Designing a nanobody against a Paenibacillus lipoprotein

How do you grip a surface where greasy side chains lie among charged ones, and helices run beside a strand? Covering hydrocarbon pays, but stripping water from a polar group costs something unless it finds a new partner. That is our problem with the small peptidoglycan-associated lipoprotein of Paenibacillus.

Here is the target: MRKTKLVVVLLLLCAAGCSGTSKESELSYFLSDTEGMYKIHLFRDSSRELDNKLLEYMNSSEDLLEVIQGVQLYDMNTEDNQIRAERVDVEEIPTMLITDDTEIVLRTQSIQELKNYFEDLIN

And here is our starting nanobody: QLQLVESGGGLVQAGGSMRLSCAASGSVSDYLIGWHRQAPGKQRELVAAILRKIIIVDDSVKGRFTISRDNTKNTVYLQMNSLKVEDTAVYYCARSDGWDFDDYYWGQGTQVTVSS

Residues are numbered sequentially along each chain, not by an antibody scheme. Every structure and binding effect here is a model prediction, and experiments might show otherwise.

1. We begin with D30→G + I54→V, in the binder's CDR1 and CDR2. The starting design has no reliable placement on the target, so we have no earlier contacts to compare. Incorporating the pair is predicted to boost affinity greatly, and we carry both forward. V54 nestles against target M58, L65, I68 and G70, while G30 finds no lasting partner. Valine may fit this hydrophobic patch better, but we cannot separate the two substitutions.

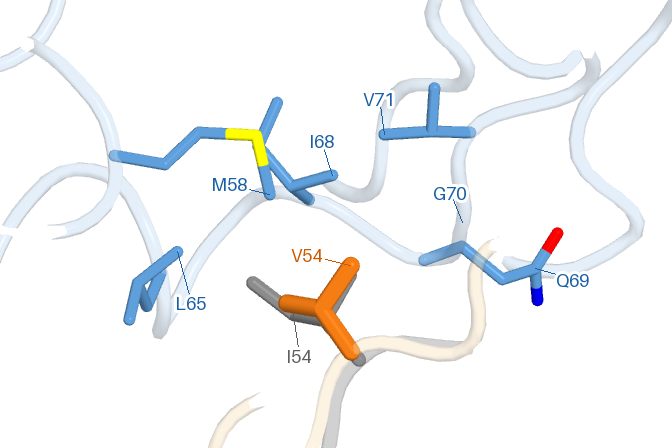
I54→V, with the old side chain gray, the new one orange, and target residues including M58, L65, I68 and G70 blue. Each close-up shows one of several predicted models, with close polar atoms joined by dashes; only those that persist from model to model count as bonds in the text.

2. Here we examine K53→N + I56→L in CDR2. K53 forms a salt bridge with target E66, and I56 rests on target M58, V71 and L73. Predicted binding is sharply diminished, and no dependable complex emerges. The lost charge, the shifted branch point, or both could be responsible.

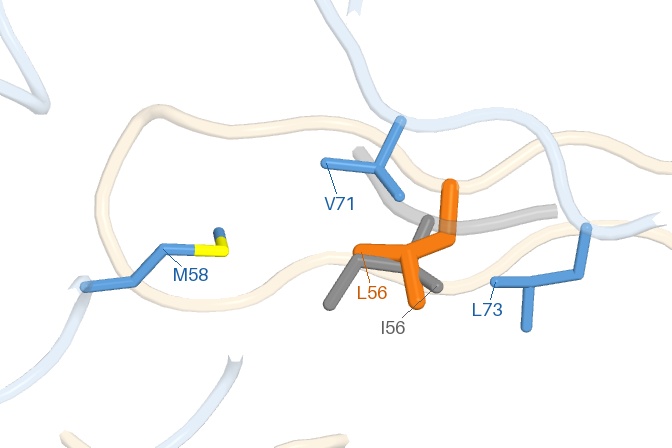
I56→L beside target M58, V71 and L73.

3. D100→I replaces a CDR3 aspartate that lies against target N52. Set against the best design so far, this variant is computed to bind less well. I100 contacts target L55 instead. Binder L51 gains contact with target N59 as W99 loses it, and the binder's V57 backbone hydrogen-bonds to target Q72. The loop may need a polar residue here more than extra hydrophobic contact.

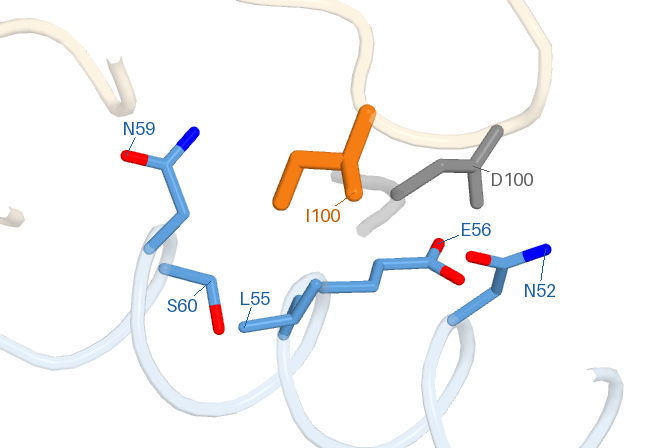
D100→I near target N52, L55 and N59, with the old binder laid onto the new pose.

4. Next comes L51→E, at a CDR2 leucine touching target M58. The predicted verdict is strongly destabilizing for binding, with no convincing docked arrangement. Pressing a carboxylate against methionine probably costs it its water without supplying a partner.

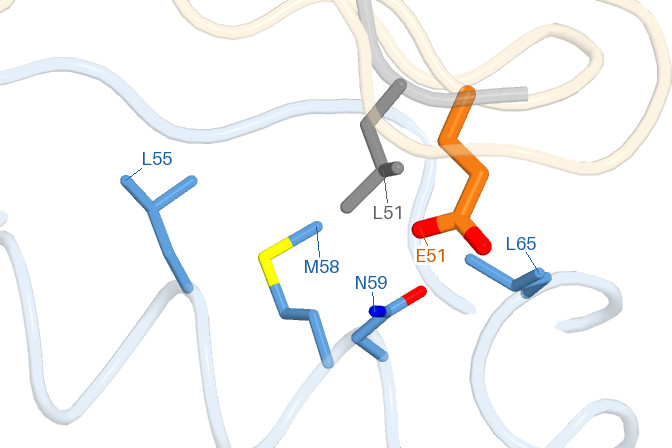
L51→E beside target L55, M58, N59 and L65.

5. W99→F shrinks a CDR3 ring that leans on target E56 and N59. Modelled binding stays about level, so we keep tryptophan. Phenylalanine touches the same residues, and binder L51 picks up target N59. Apparently the larger ring offers nothing special.

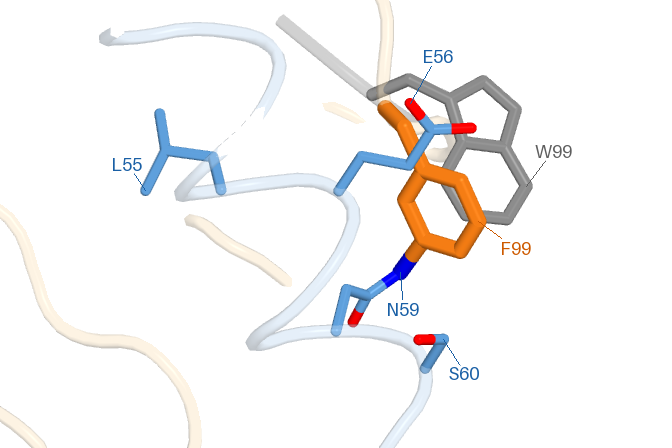
W99→F beside target E56 and N59.

6. R52→G removes a CDR2 side chain that lies against target L65. Modelled in the complex, this variant seems a weaker binder. Glycine makes no persistent contact, although binder L51 again reaches target N59. Lost packing and a looser backbone could both contribute.

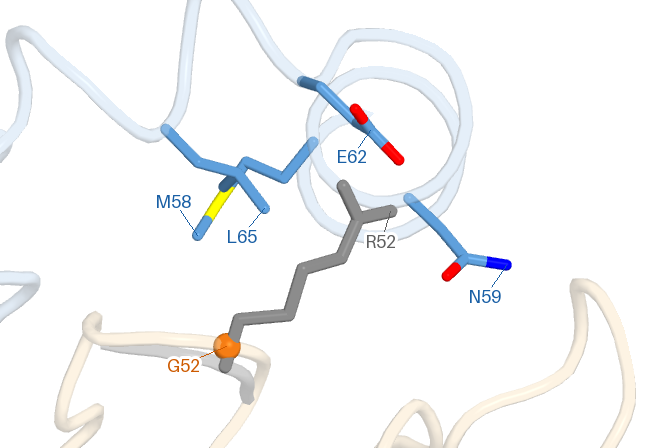
R52→G near target M58, N59, E62 and L65.

7. R52→D reverses the charge at that same contact with target L65. Incorporating it is expected to reduce affinity severely, and the binder no longer has a clear placement. A short acidic side chain would probably lose the packing and be repelled by nearby target E62.

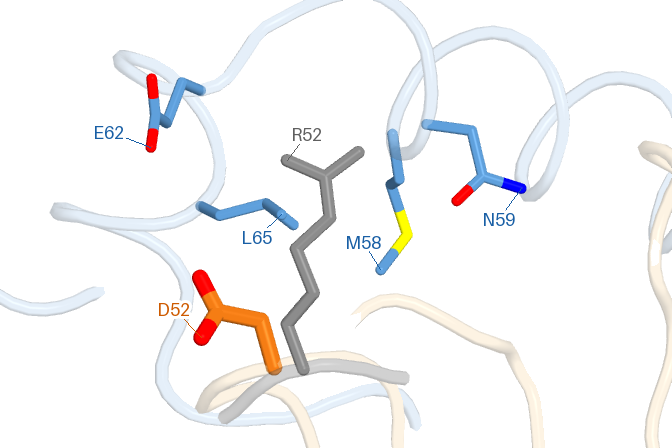
R52→D near target M58, N59, E62 and L65.

8. Now we examine R52→I, which offers target L65 a hydrocarbon in place of its arginine neighbor. Computed binding is greatly diminished, leaving no trustworthy pose. Hydrophobicity alone seems insufficient: branched isoleucine lacks arginine's reach, flexibility and charge.

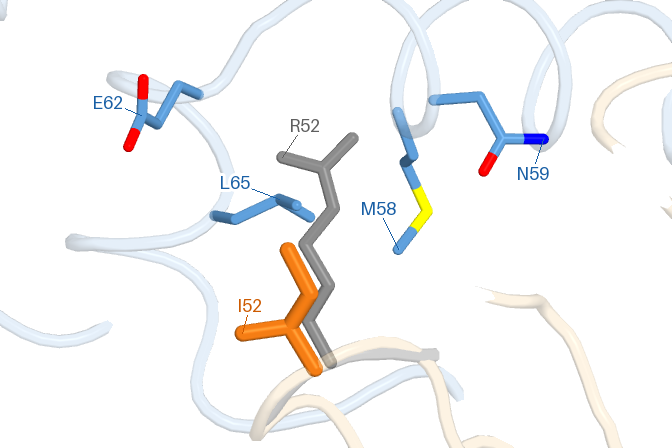
R52→I near target M58, N59, E62 and L65.

9. I56→Y puts an aromatic ring where CDR2 meets target M58, V71 and L73. Against the best design so far, its predicted binding is far inferior. No reliable complex forms, plausibly because tyrosine is too bulky for the space.

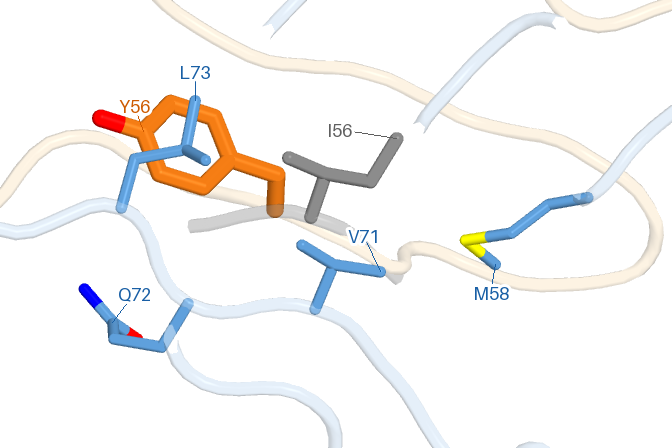
I56→Y beside target M58, V71, Q72 and L73.

10. W99→N exchanges the CDR3 ring on target E56 and N59 for a small amide. The computed verdict is stabilizing for binding, and we carry it forward. N99 only grazes those residues, while binder L51 gains contact with target N59. A polar side chain may suit this polar edge better than a ring. The L51 contact is unlikely to be the whole story, since it also appears with phenylalanine.

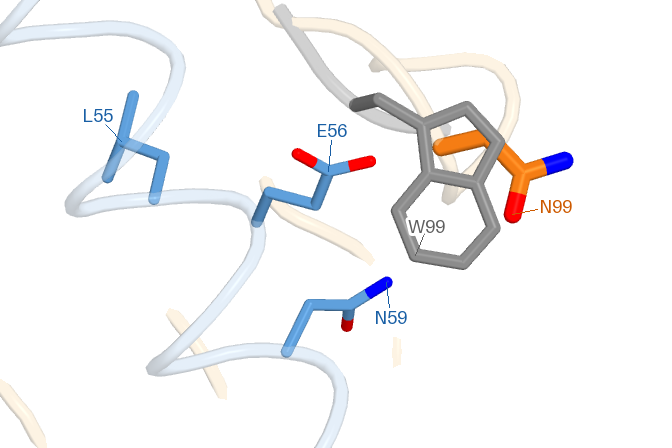
W99→N beside target L55, E56 and N59.

11. N99→Q lengthens the amide that brushes target E56 and N59. Predicted binding stays roughly level, and we retain asparagine. Glutamine touches the same pair just as lightly, suggesting that polarity matters more here than exact length.

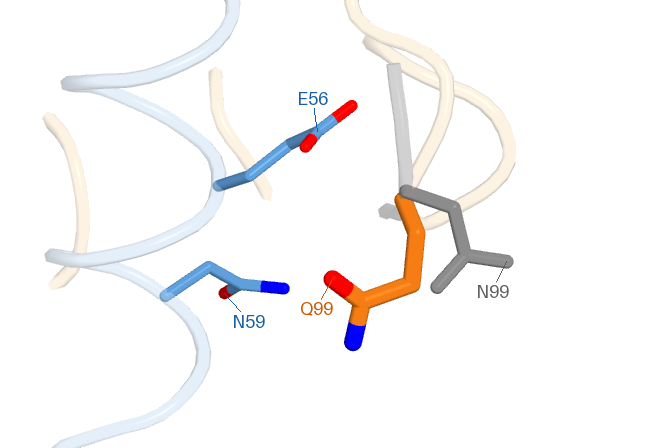
N99→Q beside target E56 and N59.

12. I56→P returns us to the CDR2 residue seated on target M58, V71 and L73. As modelled, this variant seems a much weaker binder, without a well-defined pose. Its neighbors in the binder pair with the target's backbone, so proline probably distorts that strand as well as sacrificing isoleucine's packing.

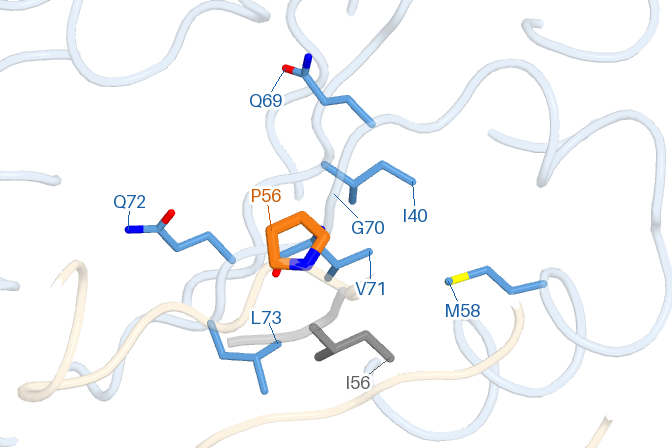
I56→P near target M58, V71 and L73, with the variant laid onto the earlier design's pose.

13. S96→N alters a CDR3 serine that has no regular contact with the target. Incorporating it is predicted to boost affinity, so it joins the best design so far. N96 just skims target L55. Elsewhere, binder R52 gains packing and a salt bridge with target E62, binder N99 settles against target E56, and binder L51 lets go of target N59. The benefit may therefore be indirect, through a repositioning of the loops.

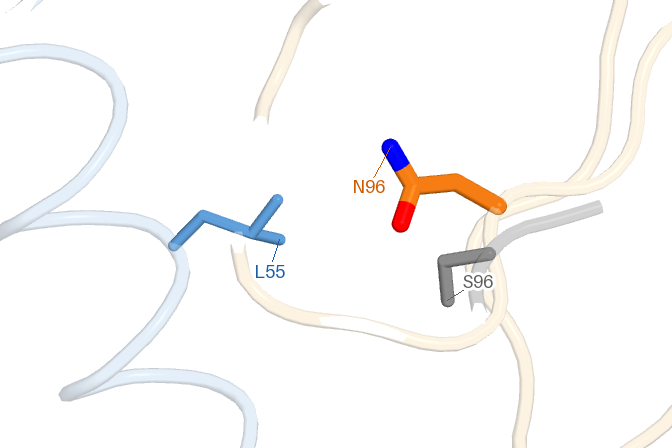
S96→N beside target L55.

14. Here we examine V57→Y, at a CDR2 residue whose backbone hydrogen-bonds to the backbone of target V71 and L73. Modelled binding is diminished. Those bonds survive, and the backbone adds a bond to target Q72, but binder F101 loses its contact with target R48. Perhaps accommodating the ring shifts the binder at CDR3's expense.

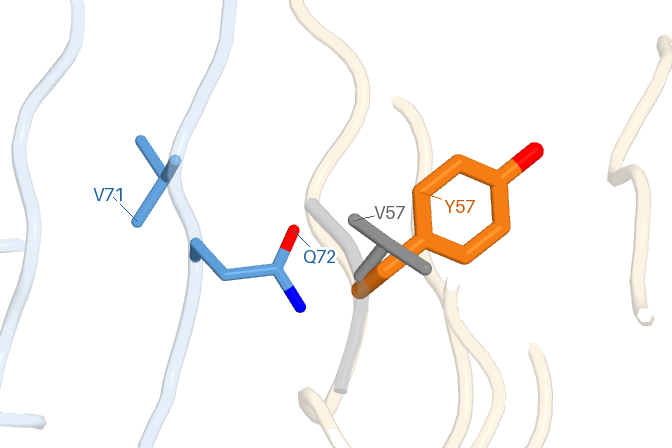
V57→Y beside target V71 and Q72.

15. D102→E extends a CDR3 aspartate that lies against target R48 and forms a salt bridge with it. Compared with the best design so far, its predicted binding is inferior. E102 holds no steady contact. Binder K62 loses its hold on target Y29, and binder N99 its hydrogen bond to target N59, although binder L46 now touches target L73 and binder D58 pairs with target R44. With the charge unchanged, geometry is the likely cause.

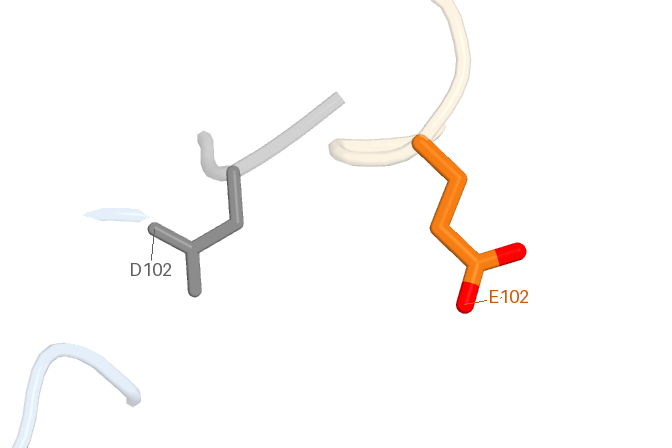
D102→E, with the old binder laid onto the new pose.

16. V54→F enlarges the CDR2 residue surrounded by target M58, L65, I68 and G70. The predicted verdict is heavily destabilizing for binding, and no credible placement remains. The ring probably overfills a hollow that accommodates valine.

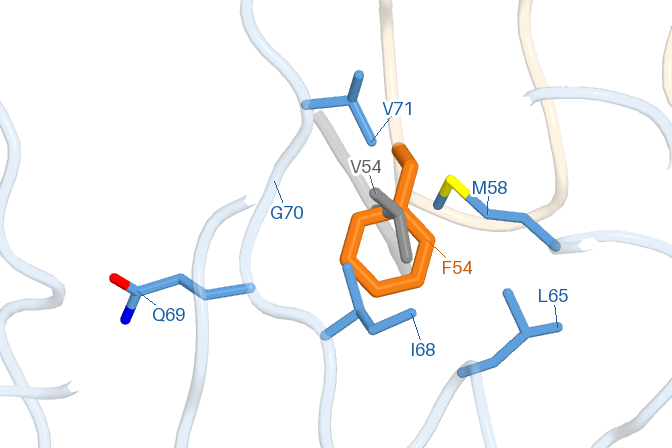
V54→F among target M58, L65, I68 and G70.

The best design overall is variant 13, which carries D30→G + I54→V + S96→N + W99→N. It has a confidently modelled interface and is predicted to bind far better than the start.

Its sequence is: QLQLVESGGGLVQAGGSMRLSCAASGSVSGYLIGWHRQAPGKQRELVAAILRKVIIVDDSVKGRFTISRDNTKNTVYLQMNSLKVEDTAVYYCARNDGNDFDDYYWGQGTQVTVSS

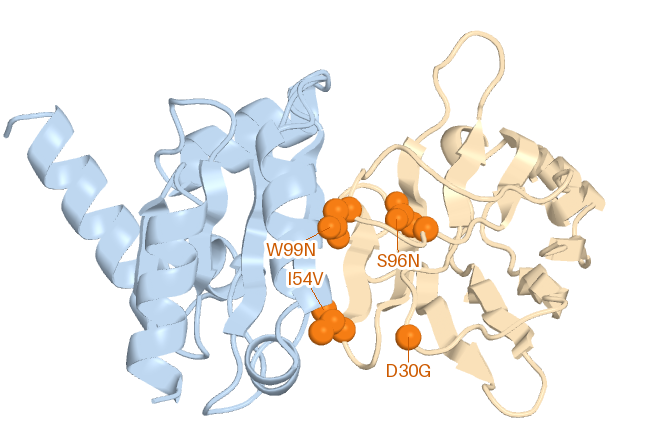
The final complex, with the target pale blue, the binder pale orange, and side chains that differ from the start as orange spheres.

So what does this target want? The predictions favor a CDR2 strand whose I55 and V57 pair with the target's backbone along V71 to L73. Beside it, the binder's aliphatic L51, V54 and I56 cover the hydrophobic patch around target M58, while its long, positive R52 and K53 reach target E62 and E66. In the framework, D59 and K62 both meet target Y29 and Q72, and D59 forms a salt bridge with target R84, though no variant tests either.

In CDR3, the predictions favor asparagine at 96, an amide at 99, and aspartates at 100 and 102, the latter paired with target R48. Binder F101, also untested, spreads across target R48, D51, L55 and L73. The models argue against acids at binder positions 51 and 52, glycine or isoleucine at 52, aromatic rings at 54, 56 and 57, and proline at 56. At 102, they disfavor even the extra methylene of glutamate.